The surface this binder covers, on a peptidoglycan binding-like domain-containing protein from Streptomyces, centers on a helix rich in aromatic side chains and the C-terminal loop that follows it. The binder is an antibody Fv. Every structure and binding outcome here is computed, not measured.

Target: MLTGGTLVAALVLAGAPALATPQHSAAQPVRAVTHGSVDVCNFTKSRPTLKLGSSGSAVRQAQCYLNHSLTGRDLAVDGQFGPVTQQATLRFQQCAGIGVDGVVAAQTWSFLVFWGNSTAFVC

Starting design: VH: EVQLQQSGPELEKPGASVKISCMASGYTFTISLTNWVKQSNGKSLEWIGNILHSGGITRYNQKFKDKATLTVDKSSSTAYMQLKSLTSEDSAVYYCAREEYSDSPIYGMDYWGQGTSVTVSS VL: DIVMTQSPATLSVTPGDRVSLSCRASQSIDSRLHWYQQKSHESPRLLIKYTSHSDIPSRFSGSGSGSDFTLSINSVEPEDVGVYYCQNAYGVEVTFGSGTKLEIK

A model of the two together, with the target as the first chain:
């Protein structure tokens, strides 16, 4: 009677050298890359055009950024783009030195994201 | 990634003026705000003011309104601070700190220059 | 102006300690407070925005509102040595606290 031995086959992954490709290494920033930035306003990442009469999460987002950008401003973050939100938008645009129309389109969105997350108020 | 290079150390006499530069290298995209900060005795931090590069809009700490003048050259992405009527109290390290809009609105990063030492001989 | 008072002025710790740094504003600033870290021979760098927002590892956390704010480090490492500043962001003009120096015993 043959007593069976247990043969444990180890799977050896032979690393074949990959085809040599030029490696492009950029110098690392002096500061190590940290985990991603935190936006102070987190209702939506959507960027629709907003104007008087607009409603929804994007209006909440804009209202949140306006509150973080303007001194003395405490909009209700209610998702209703009414006259008070429009006036805050006009003030923001004037202080930021951009087109003053009370409408949140691409340029105003970019400046709202910037100033909302800034260490300073625009005005 | 933005890197800020400030102009070198300044040794000046009382009553003189000095102009410190802060130049960005790397790609800057749309919106740039440069803050200026004074550090006295290696510890005390004071905000001097800031300048928005588009339009050249400035804000000043009232304490520095008559001491500092902030300007920007958009074509070279360089901000400047001029200090006038220097006294020994102006001896400090001066930092520029820039806030830049990035491709991703989630990635707000604060960038600082290496500092510029100003020494006013008494 | 809003005065920012930091305490203690110096904090000496052992690696692995949990520590808390205090910042008090002379009036309410809601949650409009930032924290900076400055290591020896380096520029300051933004550590935490708006009391508790951070793009750094979870070892650092911020809390508070109104006039009382705390920066916590849940396990101090040797590379955390430096000076920590709070910054008032309530308004157009900015003020800094006097700093807390963190040292290793």
């Amino acid at each position: 009677m043959l007593t069976g031995g247990t043969l444990v086959a180890a799977l050896v992954l032979a690393g074949a050298p990959a085809l040599a490709t030029p490696q492009h290494s950029a110098a690392q920033p002096v500061r190590a890359v940290t985990h991603g930035s935190v936006d102070v306003c987190n209702f939506t990442k959507s960027r629709p055009t907003l104007k008087l009469g607009s409603s929804g999460s994007a209006v909440r987002q804009a209202q949140c950024y306006l509150n973080h950008s303007l001194t003395g401003r405490d909009l209700a973050v209610d998702g209703q783009f009414g006259p008070v939100t429009q006036q805050a938008t006009l003030r923001f645009q004037q202080c930021a030195g951009i087109g003053v129309d009370g409408v949140v389109a691409a340029q105003t969105w970019s400046f709202l994201v910037f100033w909302g997350n800034s260490t300073a108020f625009v005005c | 990634e933005v890197q800020l290079q400030q102009s070198g150390p300044e040794l000046e006499k009382p009553g003189a003026s000095v102009k410190i530069s802060c130049m960005a290298s790397g790609y800057t995209f749309t919106i740039s705000l440069t803050n200026w900060v004074k550090q006295s005795n290696g510890k005390s931090l004071e905000w001097i003011g800031n300048i928005l590069h588009s339009g050249g809009i400035t804000r000043y700490n009232q304490k520095f309104k008559d001491k500092a003048t902030l300007t920007v050259d958009k074509s070279s992405s360089t901000a400047y601070m001029q200090l006038k009527s220097l006294t020994s109290e102006d001896s400090a390290v001066y930092y520029c700190a820039r806030e830049e809009y990035s491709d991703s609105p989630i990635y707000g990063m604060d960038y600082w220059g290496q500092g510029t030492s100003v020494t006013v001989s008494s | 102006d809003i005065v920012m008072t930091q305490s203690p002025a110096t904090l000496s710790v052992t690696p692995g300690d949990r520590v808390s740094l205090s910042c008090r504003a002379s009036q309410s600033i809601d949650s409009r407070l930032h924290w900076y870290q400055q290591k020896s021979h380096e520029s300051p760098r933004l550590l935490i925005k708006y009391t508790s927002h951070s793009d750094i590892p979870s070892r650092f956390s911020g809390s508070g509102s109104g006039s009382d704010f705390t920066l916590s480090i849940n396990s101090v490492e040797p590379e955390d040595v430096g000076v920590y500043y709070c910054q008032n962001a309530y308004g157009v003009e900015v003020t800094f606290g006097s700093g807390t120096k963190l040292e290793i015993k």

Heavy-chain residues are marked H:, light-chain residues L:, and target residues have no prefix. Numbering runs sequentially along each chain, not by an antibody scheme. At the start, H:I31, H:L33, H:L52 and H:Y101 cover the helix around F111, F114 and W115, while H:E99 hydrogen-bonds to S118 and T119.

Round 1 checks H:Y107L, L:R32N and L:Y50D in silico, and the set looks like a large downgrade. Beforehand, L:R32 hydrogen-bonds to the N67 backbone and lies against F121, L:Y50 rests on V40 and H68, and H:Y107 grazes G36 and S37. With all three side chains made smaller, the binder cannot be placed reliably, and no single substitution can be blamed.

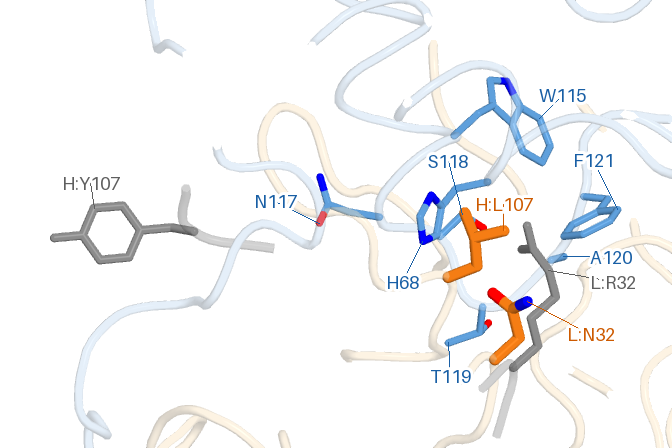
H:Y107L and L:R32N near H68, W115 and N117 to F121, with old side chains gray, new ones orange and target residues blue. The close-ups each come from a single predicted structure, whose polar contacts are dashed; the text follows the consensus of the predictions, so the two can differ.

In round 2, after H:I57M, H:I106P and L:A89T, predicted binding improves. Position H:106, in CDR-H3, trades a backbone hydrogen bond to S37 for packing against V38 and N117. H:M57 and L:T89 firm up glancing contacts with G97 and T119, respectively. The binder shifts, and H:P105 gains a backbone hydrogen bond with V38, although H:L52 leaves W115 and light-chain contacts with N67 and H68 drop away. Proline may stiffen the loop in a useful shape, but this round cannot separate the three substitutions. All enter the running best.

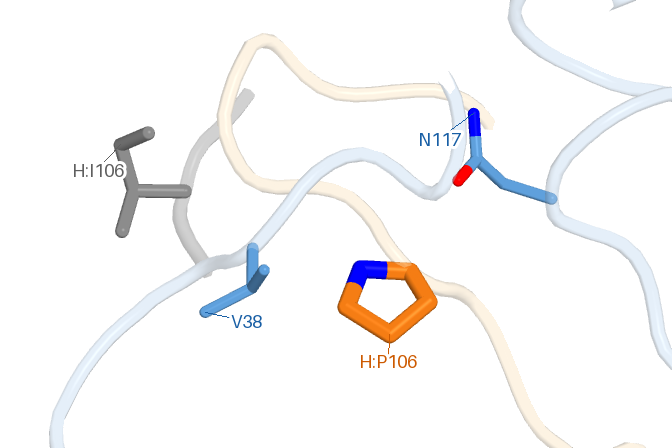
H:I106P beside V38 and N117.

If the binder undergoes L:R32A, as in round 3, its complex is expected to form far less readily. In the running best, this CDR-L1 arginine hydrogen-bonds to H68 and to the backbones of H68 and S118, and leans on F121. Alanine has neither the reach nor the side-chain donors, which probably explains why no dependable binding mode emerges.

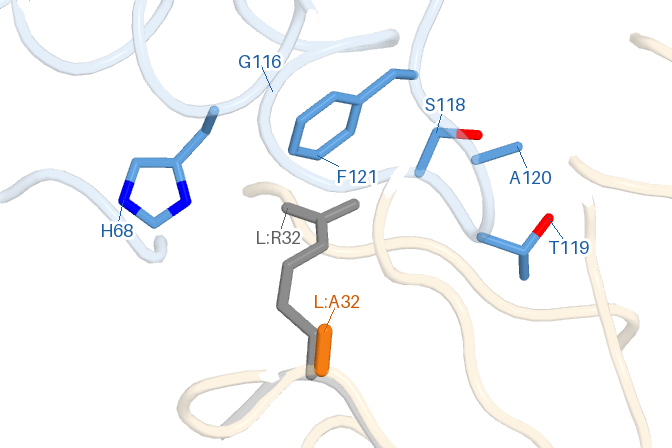
L:R32A near H68, S118 and F121.

Round 4 modifies the binder through H:I31V, H:Y101F and L:V94I, and its predicted affinity falls sharply. H:I31 ordinarily sits on S110, F111 and F114, H:Y101 sits on S110, V113 and F114, and L:V94 skims T119 and A120. Each substitution is conservative, yet the variant's placement is uncertain. The old contacts do not explain so large a loss.

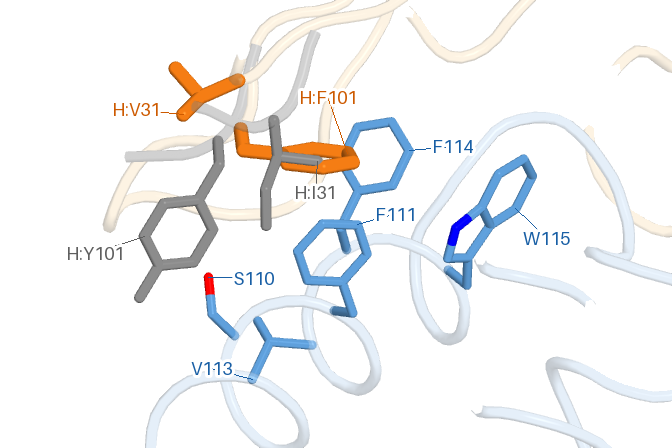
H:Y101F and H:I31V near S110, F111, V113 and F114.

Checked computationally in round 5, H:R59A, L:G91V and L:V94N look like a major step down. H:R59 hydrogen-bonds to the backbones of C95 and V122 and lies on W115, whereas alanine holds no lasting contact. In CDR-L3, L:G91 shares a backbone hydrogen bond with F121, which valine merely brushes, and L:N94 loses the faint contact with T119 and A120. The binder shifts, plausibly because its hold on the target's tail loosens at several points.

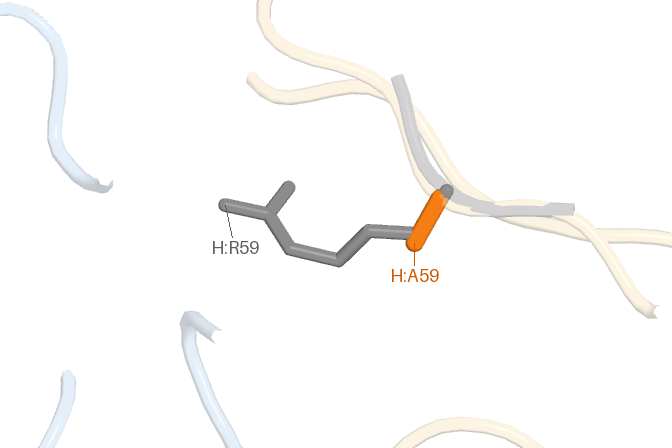
H:R59A, with no target residue close enough to be drawn.

Modelled binding after H:Y107E, in round 6, deteriorates greatly. This CDR-H3 tyrosine now nestles against V113, F114 and N117 and pairs its backbone with that of N117. The glutamate variant has no trustworthy docked position, likely because a charge that prefers water replaces a ring on a largely nonpolar patch.

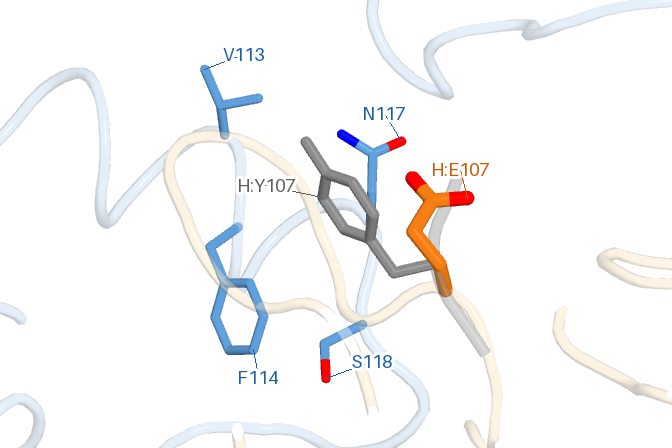
H:Y107E beside V113, F114, N117 and S118.

With L:H53E in round 7, the complex is predicted to form much less readily. The CDR-L2 histidine rests against V38, and with glutamate the binder's position is unresolved. A carboxylate may be a poor neighbor for valine, though that contact alone hardly accounts for the size of the drop.

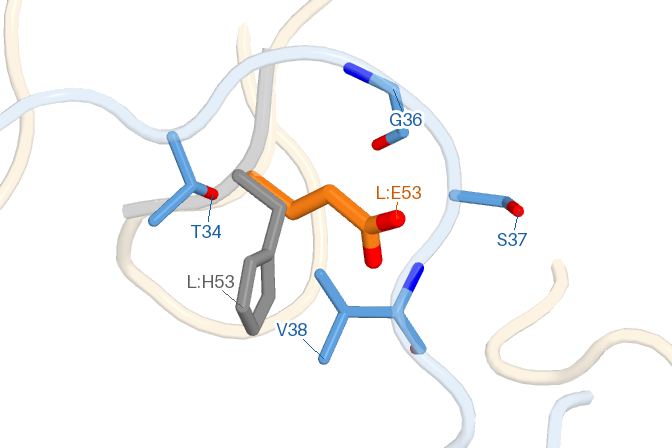
L:H53E near T34, G36, S37 and V38.

Round 8 alters the binder through H:I31R and H:P106G, and computed affinity falls steeply. H:I31 covers S110, F111 and F114, and H:P106 meets V38 and N117; the variant yields no reliable structure for comparison. Arginine puts a long, charged chain beside aromatic rings, and glycine makes CDR-H3 more flexible. Either could be responsible.

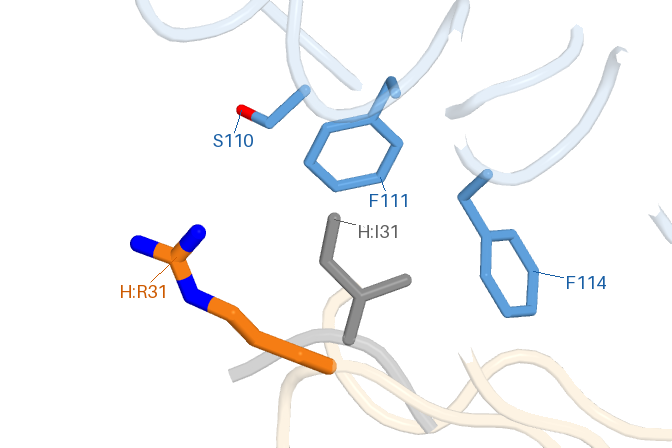
H:I31R beside S110, F111 and F114.

Round 9 tests L:R32K, L:H53E and L:V92G in silico, and the result looks like a severe downgrade. The original residues contact H68, S118 and F121 (L:R32), V38 (L:H53), and F121 and C123 (L:V92), while the new ones cannot be located with confidence. Since L:H53E is damaging alone, this round cannot show whether lysine can stand in for arginine or whether the valine is dispensable.

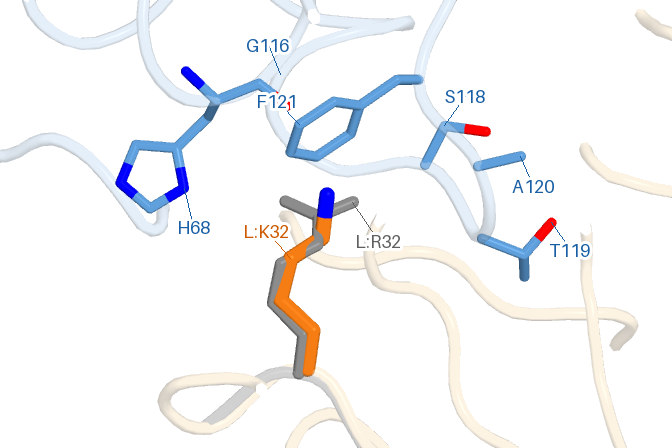
L:R32K near H68, S118 and F121.

After L:S52M in round 10, predicted binding deteriorates markedly. The CDR-L2 serine only grazes V33 and T34, yet methionine leaves the binder without a convincing fit. Lost contacts do not explain this; perhaps the longer side chain crowds the target's loop. The round 2 design remains the running best.

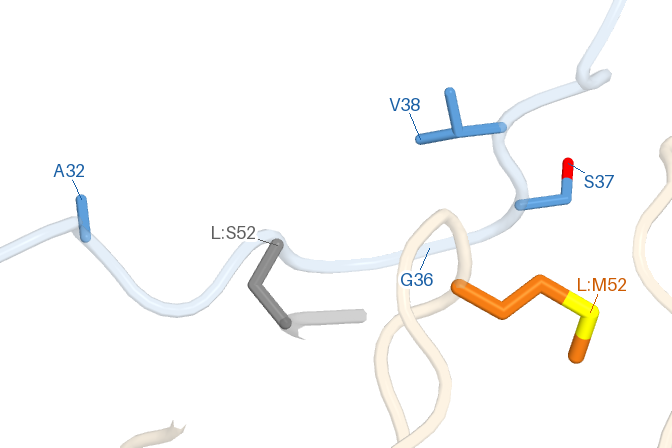
L:S52M near A32, G36, S37 and V38.

If the binder takes H:M57I, as in round 11, its complex is expected to form more readily. Both side chains lie against G97, so the local contact does not explain the gain. Elsewhere, H:L52 returns to W115, H:P105 settles against V38, and L:H53 reaches H35. This reversion becomes the running best, and it suggests that round 2 owes its gain to H:I106P, L:A89T or both.

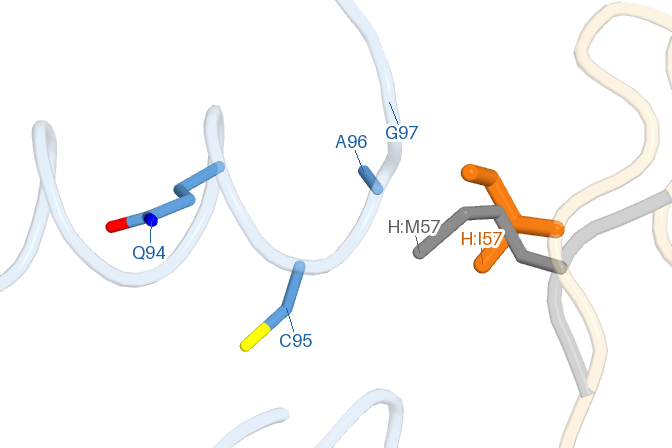
H:M57I beside Q94, C95, A96 and G97.

Round 12 brings H:S54K and L:D55L, and predicted affinity falls. Both positions touch the target only lightly: H:K54 adds Q107 to the serine's F111, while L:55 moves from H35 and G36 to R31 and A32. As the binder shifts, L:R32 gains a hydrogen bond to H68, but L:Y50 loses N117 and its bond to the S118 backbone, and L:H53 comes off G36. These indirect losses may outweigh the gain, and neither substitution is kept.

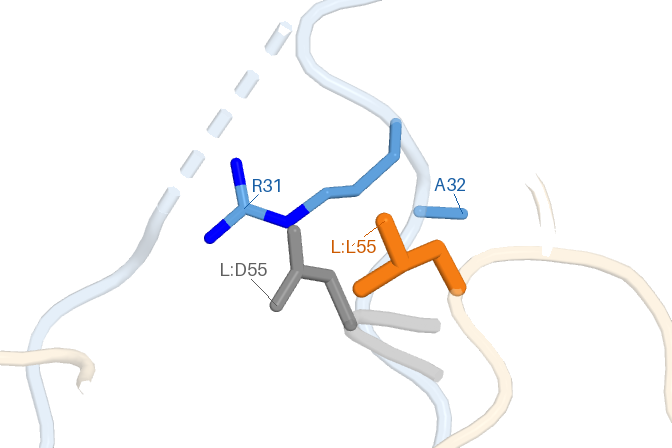
L:D55L near R31 and A32.

Checked in silico in round 13, L:R32Y looks like a large downgrade. The arginine bonds to the backbones of H68 and S118 and lies along F121; with tyrosine, no credible complex appears. A ring could in principle pack against F121, so the result suggests, as with alanine, that arginine's multiple hydrogen-bond donors matter.

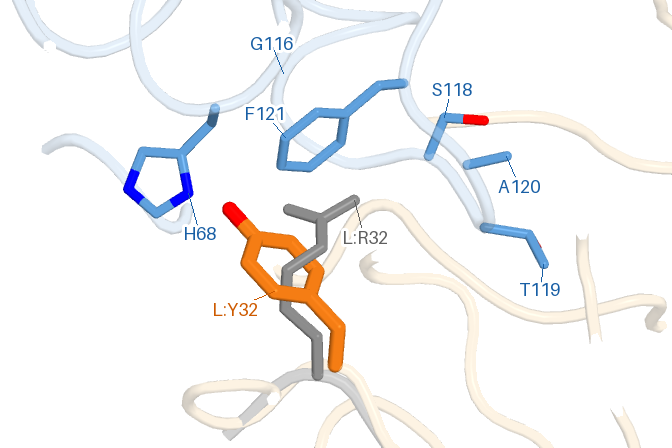
L:R32Y near H68, S118 and F121.

In round 14, modelled binding after H:S54D and H:I57V improves. In CDR-H2, aspartate skims F111 just as serine does, and valine exchanges isoleucine's packing on G97 for light contact with C95, A96 and G97. L:Y50 also loses N117. These contacts do not explain the improvement, and neither substitution can be credited alone. Both are kept.

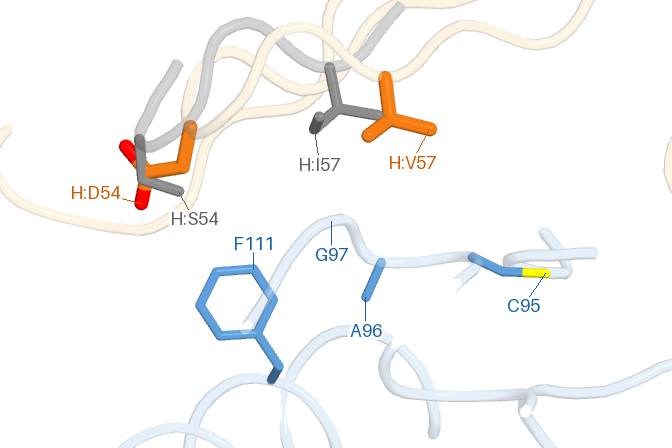
H:I57V and H:S54D near C95, A96, G97 and F111.

The round 14 design is the overall best. It carries H:S54D, H:I57V, H:I106P and L:A89T, has a confidently modelled interface, and is predicted to bind far better than the start.

Final design: VH: EVQLQQSGPELEKPGASVKISCMASGYTFTISLTNWVKQSNGKSLEWIGNILHDGGVTRYNQKFKDKATLTVDKSSSTAYMQLKSLTSEDSAVYYCAREEYSDSPPYGMDYWGQGTSVTVSS VL: DIVMTQSPATLSVTPGDRVSLSCRASQSIDSRLHWYQQKSHESPRLLIKYTSHSDIPSRFSGSGSGSDFTLSINSVEPEDVGVYYCQNTYGVEVTFGSGTKLEIK

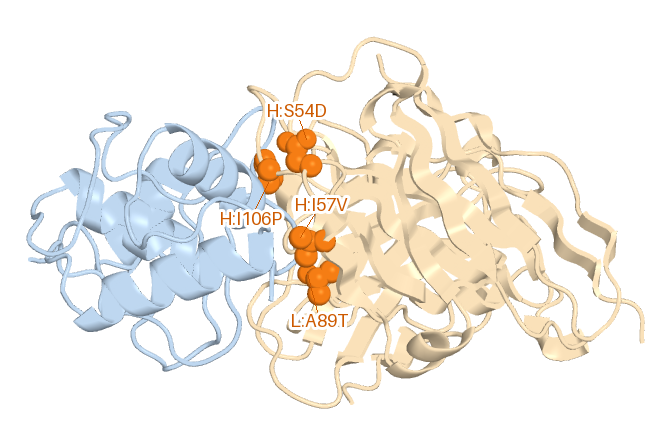
The whole final complex, target pale blue and binder pale orange, with side chains that differ from the start as orange spheres.

The predictions favor a binder that holds three areas. On the helix from S110 to W115, they favor nonpolar and aromatic side chains: H:I31, H:L33, H:L52, H:Y101 and H:Y107. Along the tail from S118 to C123, they favor hydrogen-bonding residues, including H:E99, H:R59, L:Y50, L:T89 and especially arginine at L:32. On the loop from A32 to D39, they favor backbone pairing by CDR-L2 and H:P105, with a small serine at L:52 and histidine at L:53.

The best predicted design also has proline at H:106 and aspartate at H:54, though neither is tested alone, and a compact, branched side chain is favored over methionine at H:57. The clearest things to avoid, each isolated by a single substitution, are glutamate at H:107 or L:53, methionine at L:52, and alanine or tyrosine at L:32.